Scientist: The target is an archaeal DUF2283 domain-containing protein: MEKKIILVHNKEMETLDIWFDDPQEEYVCEEVGEEIILKKSKEGKVIGIEVLYFTGKDIPLEFKAIAKSKV

The starting binder is a nanobody: QVQLQESGGGLVQAGGSLRLSCAASGHTDSIRYMGWFRQAPGKEREFVGAIHWSRDKASYADSVKDRFTISRDNAKNTVYLEMNNLKPEDTAVYYCAALPYGLTTLSDPSEYNYWGQGTQVTVSS

Modelled complex:
């Protein structure tokens, strides 16, 4: 039910896939330059990206969420 | 939709070589990976290897590593399986399959949406 950000590091293929929406909604991809693939729904919405040549096999992942502060 | 057609199978002596082709047509811009699988009679489909659709990066099952090579020809929307030093246990129907997104492992046949009809490879001793 809740949307989540999904990260998939395929170390053997050297890719990092990131989805901002349901991966099953992916309909088509579009290569941008030589390093990025846009993942698009049938309606043309960008629902993710794939980063090519991602060779950071031992590089730790860090996720930071910076929220607006109510101070 | 994507259509896949394998070719190049046949009978070969042990130690020999064959090159299989898989031609893709239709909505090929939806393809992320192409996989090769094989199925011997009475066995489940076995992962052979897979290649990234957009670059020359492939992975292989351990049983065929160093003997089989997967390559692609983007101008022809075709991938190849070059099989060397063939053994009788390589006898099977070989299938190509297309994976529209890389969410899970490439070795799971249930993740592939489009399949070819298969081509028979028979390796005699």
């Amino acid at each position: 039910m809740e949307k989540k950000i999904i990260l998939v590091h395929n170390k053997e293929m050297e890719t990092l896939d990131i989805w901002f929406d349901d991966p099953q909604e992916e309909y088509v991809c579009e290569e941008v330059g030589e390093e990025i693939i846009l993942k698009k729904s049938k309606e043309g919405k960008v629902i993710g990206i794939e980063v090519l040549y991602f060779t950071g096999k031992d590089i730790p992942l860090e996720f930071k969420a910076i929220a607006k502060s109510k101070v | 939709q994507v259509q896949l057609q394998e070719s190049g199978g046949g009978l070969v002596q042990a130690g020999g070589s064959l090159r299989l082709s898989c031609a893709a047509s239709g909505h090929t811009d939806s393809i992320r990976y192409m996989g090769w699988f094989r199925q011997a009679p009475g066995k489940e489909r076995e992962f052979v290897g897979a290649i990234h659709w957009s670059r020359d990066k492939a992975s292989y099952a351990d049983s065929v590593k160093d003997r089989f090579t997967i390559s692609r020809d983007n101008a022809k929307n075709t991938v190849y399986l070059e099989m060397n030093n063939l053994k009788p246990e390589d006898t099977a129907v070989y299938y190509c399959a297309a994976l529209p997104y890389g969410l899970t492992t490439l070795s799971d046949p249930s993740e592939y949406n489009y399949w070819g009809q298969g081509t028979q490879v028979t390796v005699s001793s």

Numbering is sequential along each chain. What is the site like?

Colleague: It spans strands, loops and a short helix, mixing acidic residues such as Asp17, Glu26 and Glu50 with hydrophobic ones such as Met13, Trp19 and Leu52. The starting nanobody has no reliable placement on the target. All structures and outcomes here are computed, not measured.

Scientist: Round one gives the nanobody asparagine in place of Asp29 in CDR1 and alanine in place of Ser59 in CDR2. What happens?

Colleague: Predicted binding is essentially unchanged. There are no dependable contacts before or after, so the start remains the running best.

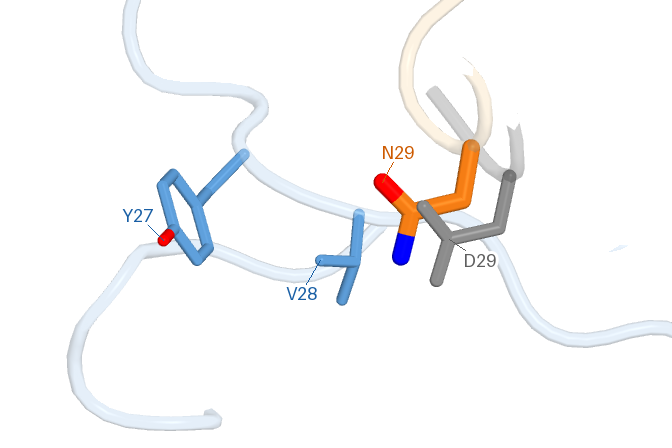
Asparagine in place of Asp29 near target Tyr27 and Val28, with the old side chain gray, the new one orange and target residues blue. Dashes in these pictures mark polar contacts in a single prediction; the text goes by what most predictions agree on, which may be fewer bonds.

Scientist: And serine in place of Arg32 in CDR1, with asparagine in place of Arg55 in CDR2?

Colleague: This is expected to be a much stronger binder and becomes the running best. A credible complex appears: Ser32 hydrogen-bonds to target Lys39, while Asn55 bonds to the target's Met13 backbone and rests against Tyr53. Removing a bulky positive residue near Lys39 may help, but neither substitution is isolated.

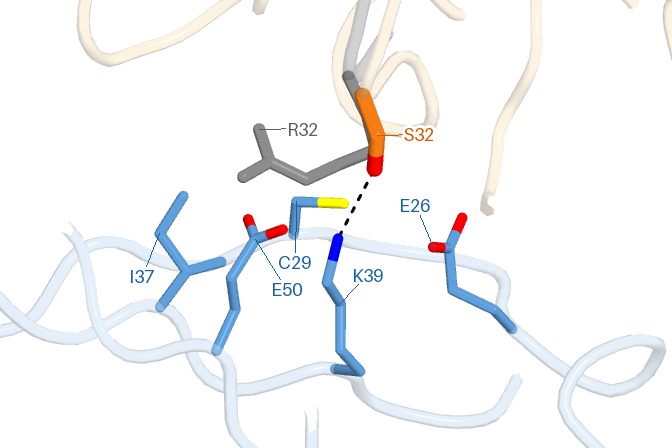
Serine in place of Arg32, with target Glu26, Lys39 and Glu50.

Scientist: What about leucine in place of Asp29?

Colleague: Asp29 makes a backbone-to-backbone hydrogen bond with target Cys29. Predicted binding stays about level, and the substitution is dropped. Leucine keeps that bond, which needs no particular side chain.

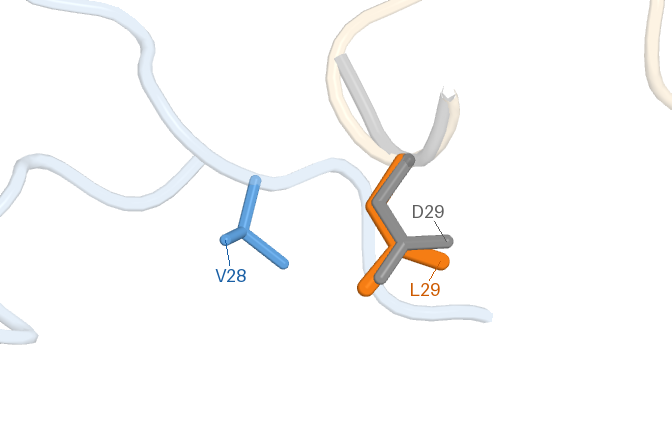
Leucine in place of Asp29, beside target Val28.

Scientist: Glutamine in place of Ser32, which bonds to target Lys39?

Colleague: The modelled interaction gets stronger, making this the running best. Gln32 lies against target Glu50 and hydrogen-bonds to it and to Asp17, while nanobody Tyr33 gains a bond to target Asn10. The longer amide probably reaches acids that serine cannot.

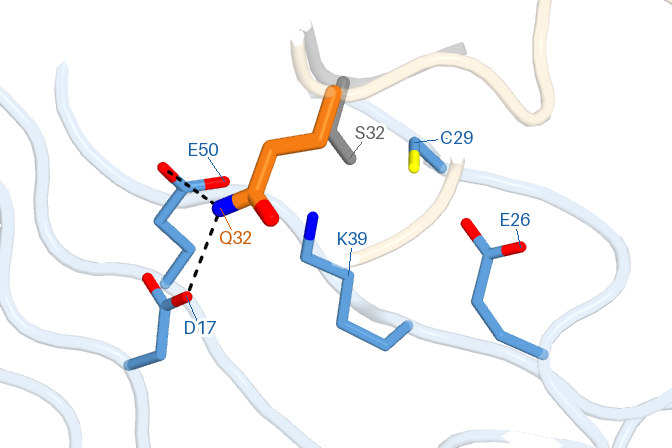
Glutamine in place of Ser32, with target Asp17, Lys39 and Glu50.

Scientist: How about proline in place of Ile51 in CDR2, and phenylalanine in place of Tyr101 in CDR3?

Colleague: Ile51 grazes target Met13, and Tyr101 sits against target Trp19, Pro23 and Gln24. The variant is far less likely to bind, by the model, and we discard it. No reliable placement survives. Proline may distort the strand entering CDR2, though the lost tyrosine hydroxyl could also matter.

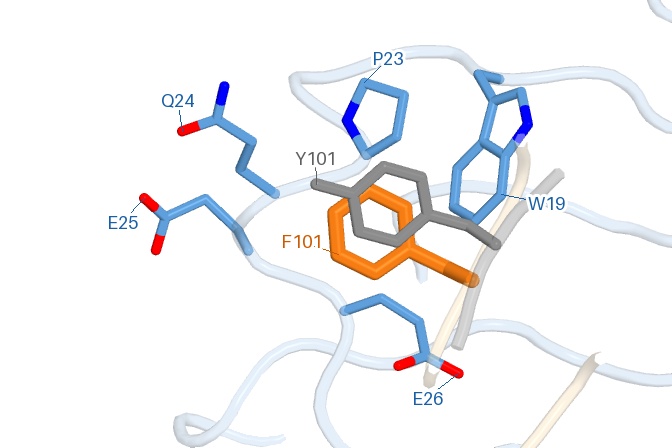
Phenylalanine in place of Tyr101, laid onto the earlier pose, with target Trp19, Pro23 and Gln24.

Scientist: Aspartate in place of Lys57, in CDR2?

Colleague: Lys57 lies along target Met13 and Glu14, forming a salt bridge with the latter. Predicted binding is sharply reduced, so lysine stays. The complex becomes uncertain, plausibly because attraction to Glu14 turns into repulsion.

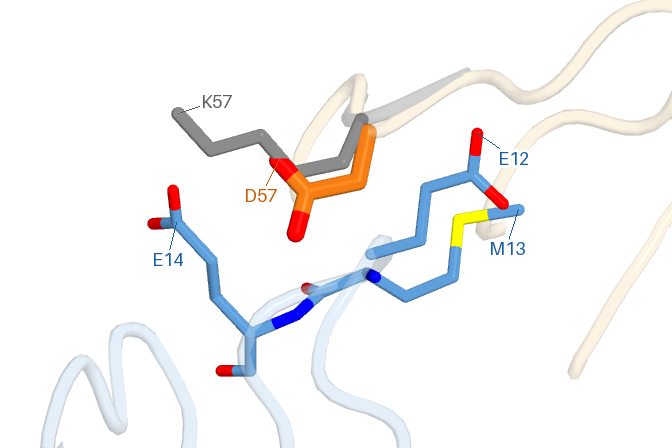
Aspartate in place of Lys57, laid onto the earlier pose, with target Glu12, Met13 and Glu14.

Scientist: What of aspartate in place of Ser30 and arginine in place of Tyr33, both in CDR1?

Colleague: Ser30 skims the target from Glu26 to Cys29; Tyr33 bonds to target Asn10 and leans on Met13. We expect a much weaker binder and keep neither. The model cannot place it confidently. An acid near Glu26 or the loss of a ring against Met13 could be responsible.

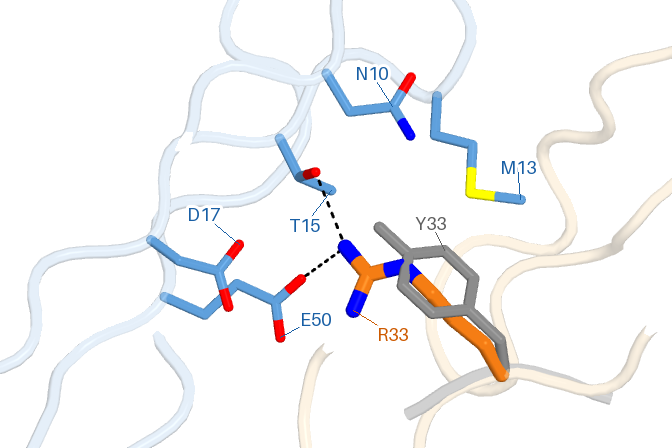
Arginine in place of Tyr33, with target Asn10, Met13 and Asp17.

Scientist: Leucine in place of Gly102, in CDR3?

Colleague: Gly102 has only slight contact with target Val8 and Asp17. Predicted binding is improved, and this becomes the running best. Leucine adds just a light touch on target Asn10. Elsewhere, nanobody Ser59 trades packing for a hydrogen bond with target Glu12, and nanobody Leu103 leaves target Pro23. The contacts explain little; replacing flexible glycine may steady the loop.

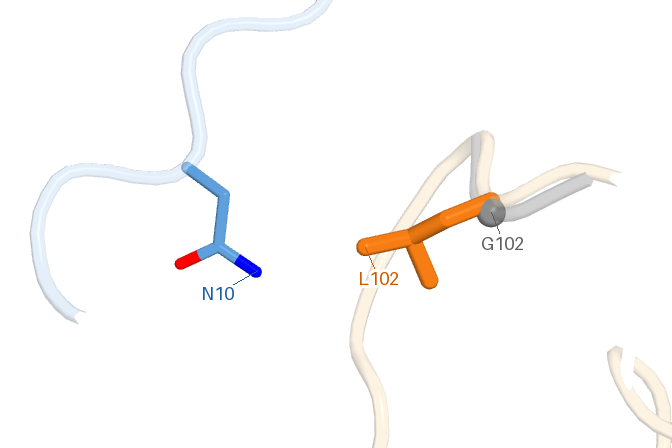
Leucine in place of Gly102, beside target Asn10.

Scientist: Histidine in place of Tyr101, against target Trp19, Pro23 and Gln24?

Colleague: The modelled interaction gets weaker, so tyrosine stays. Yet histidine keeps those contacts and adds hydrogen bonds to target Gln24, Glu26 and the Pro23 backbone, while nanobody Asp29 settles against target Val28. Perhaps this patch prefers a more hydrophobic partner, and the new bonds do not repay the water they displace.

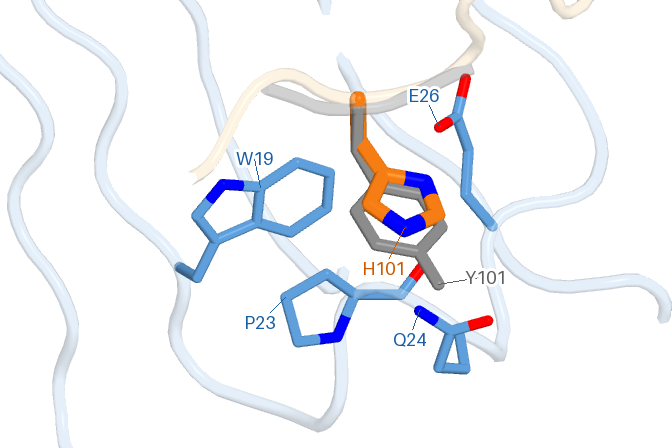
Histidine in place of Tyr101, with target Trp19, Pro23, Gln24 and Glu26.

Scientist: Aspartate in place of Ser30, now with phenylalanine in place of Leu102?

Colleague: Both old residues make only glancing contacts, Ser30 around target Glu26 and Leu102 around target Asn10. By the model, binding is much less likely, and the pair is rejected. Asp30 meets target Tyr27 but sits close to the negative Glu26, while Phe102 presses on Asn10. Repulsion is plausible, though the larger ring may contribute.

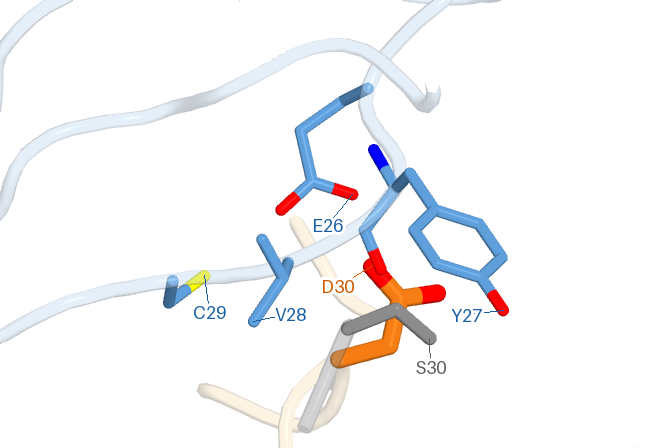
Aspartate in place of Ser30, with target Glu26 and Tyr27.

Scientist: Histidine in place of Gln32, with methionine in place of Tyr101?

Colleague: Gln32 holds target Asp17 and Glu50, and Tyr101 covers the Trp19 patch. Predicted binding falls steeply, so both stay. No trustworthy complex remains, and with two contact points changed, the blame cannot be divided.

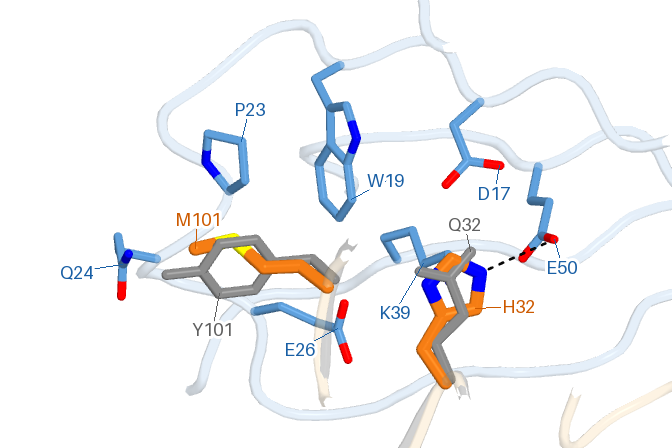
Methionine in place of Tyr101 and histidine in place of Gln32, with target Asp17, Trp19 and Glu50.

Scientist: Lysine in place of His52, the CDR2 residue hydrogen-bonded to target Glu50?

Colleague: That is expected to be a far weaker binder, and histidine is retained. The placement becomes unreliable. Although lysine's charge complements Glu50, this spot probably needs histidine's compact shape and bonding geometry.

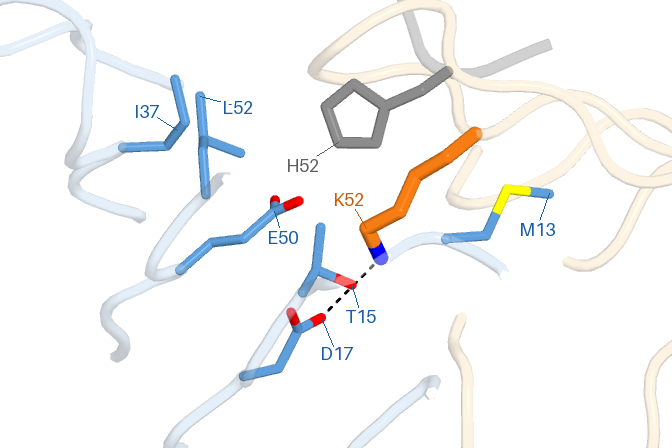
Lysine in place of His52, with target Asp17, Glu50 and Leu52.

Scientist: Glycine in place of Ser30, which brushes target Glu26, Tyr27 and Cys29?

Colleague: Predicted binding hardly moves, and we keep serine. Glycine skims the same stretch, plus Val28, suggesting that the hydroxyl contributes little.

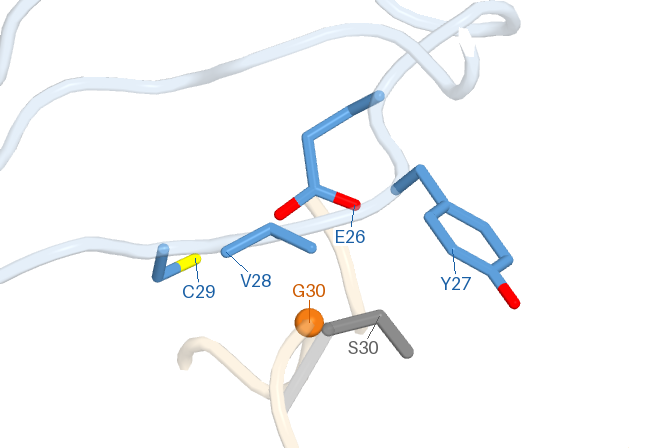
Glycine in place of Ser30, alongside target Glu26 to Cys29.

Scientist: Serine in place of Ala58, in CDR2?

Colleague: Ala58 just reaches target Glu12 and Met13. The modelled interaction is about as strong as before, so alanine stays. Serine is equally peripheral, and neighbouring Ser59 regains packing against Glu12 without evident benefit.

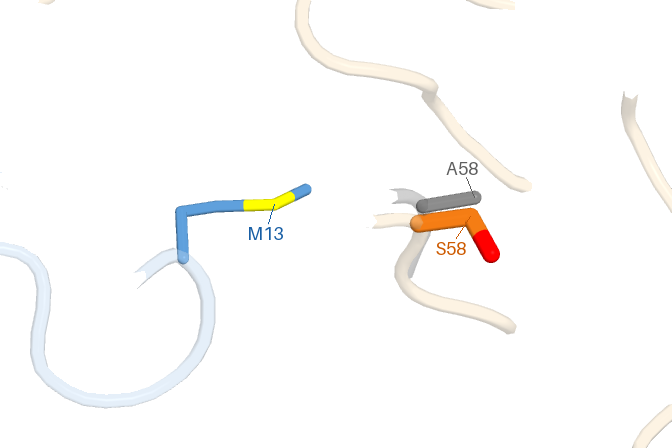
Serine in place of Ala58, near target Met13.

Scientist: Phenylalanine in place of Asp29, with asparagine in place of Gln32?

Colleague: Asp29 pairs with the target's Cys29 backbone, and Gln32 bridges target Asp17 and Glu50. Predicted binding is reduced, and neither is adopted. Phe29 keeps the backbone bond, but Asn32 retains only the bond to Glu50. The shorter amide is the likelier cause, since position 29 tolerates leucine.

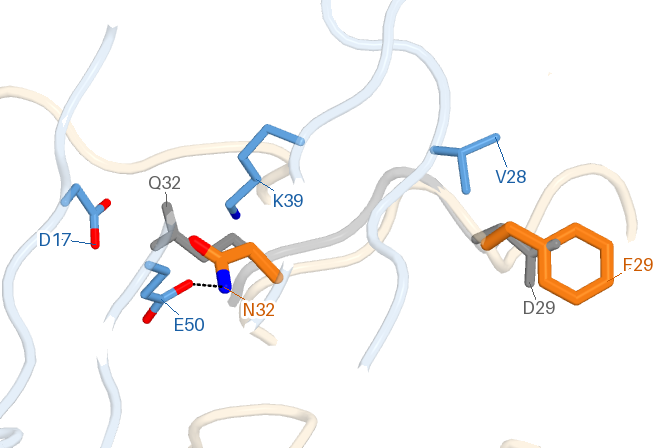
Asparagine in place of Gln32 and phenylalanine in place of Asp29, with target Asp17, Val28 and Glu50.

Scientist: Tyrosine in place of Asp29, and valine in place of Tyr101?

Colleague: The old residues supply that backbone bond and the packing on target Trp19, Pro23 and Gln24. The variant is about equally likely to bind, by the model, so the running best stands. Tyr29 preserves the bond, Val101 contacts target Trp19, Pro23 and Glu26, and nanobody Leu103 returns to Pro23. A ring at 101 seems dispensable, at least in this combination.

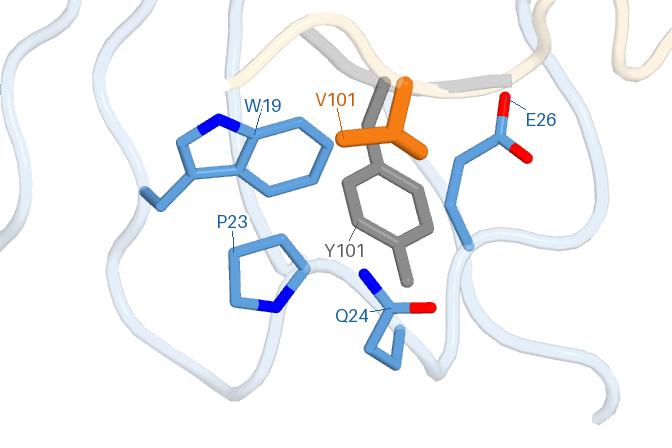
Valine in place of Tyr101, with target Trp19, Pro23 and Glu26.

Scientist: Arginine in place of Asn55, and arginine in place of Pro100 in CDR3?

Colleague: Asn55 now only grazes target Leu52 and Tyr53, and Pro100 grazes target Glu26. The modelled interaction gets stronger, and both are kept. Arg55 lies against Leu52 and Tyr53 and bonds to the target's Met13 backbone. Arg100 forms a salt bridge with Glu26 and bonds to the target backbone at Gln24 and Glu26. Both long side chains seem to fill out loose contacts, so neither gets sole credit.

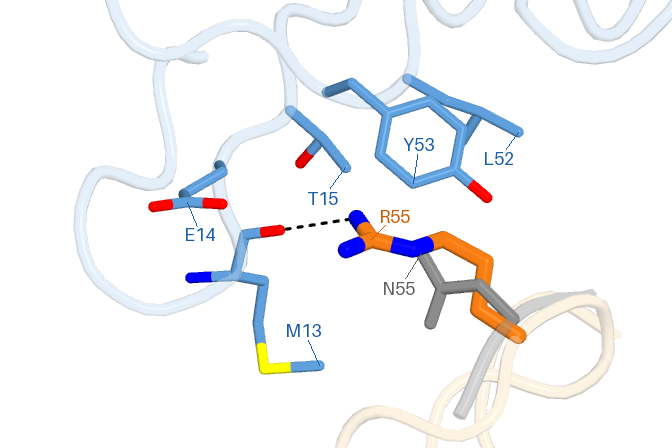
Arginine in place of Asn55, with target Met13, Leu52 and Tyr53.

Scientist: Which design is best overall?

Colleague: That one, with Gln32, Arg100, Leu102 and the original Arg55 restored: QVQLQESGGGLVQAGGSLRLSCAASGHTDSIQYMGWFRQAPGKEREFVGAIHWSRDKASYADSVKDRFTISRDNAKNTVYLEMNNLKPEDTAVYYCAALRYLLTTLSDPSEYNYWGQGTQVTVSS

It has a confidently modelled interface and is expected to be a much stronger binder than the start.

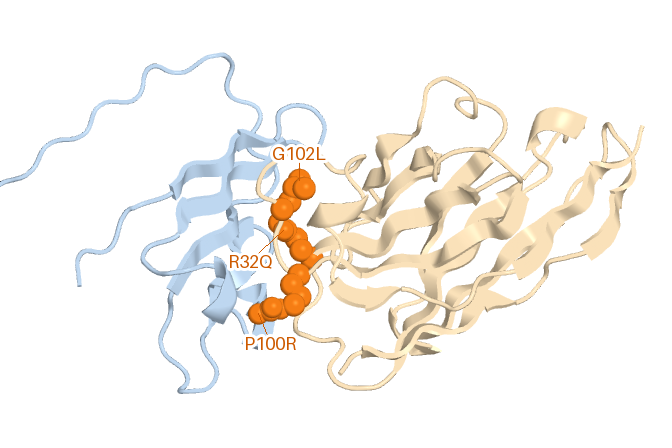
The final complex, with the target pale blue, the nanobody pale orange and side chains that differ from the start as orange spheres.

Scientist: So what does this target want?

Colleague: The predictions favor well-fitted hydrogen-bond donors facing its acids: nanobody Gln32 reaching Asp17 and Glu50, and His52 at Glu50. They also favor Lys57 beside target Glu14 and, as a pair, Arg100 at Glu26 and Arg55 against Leu52 and Tyr53. Nanobody Tyr33 and Leu106 cover target Met13, while His27, Ser54 and Ser59 add hydrogen bonds. Tyrosine, or perhaps valine, suits position 101 against the target's Trp19 and Pro23, and leucine beats glycine at 102. Position 29 works through its backbone and accepts varied side chains.

Avoid aspartate at 57, lysine at 52 and histidine at 101. Aspartate at 30, proline at 51 and a shorter amide at 32 are suspect, though seen only in pairs. In these predictions, extra hydrogen bonds or a complementary charge are not enough unless the side chain also fits.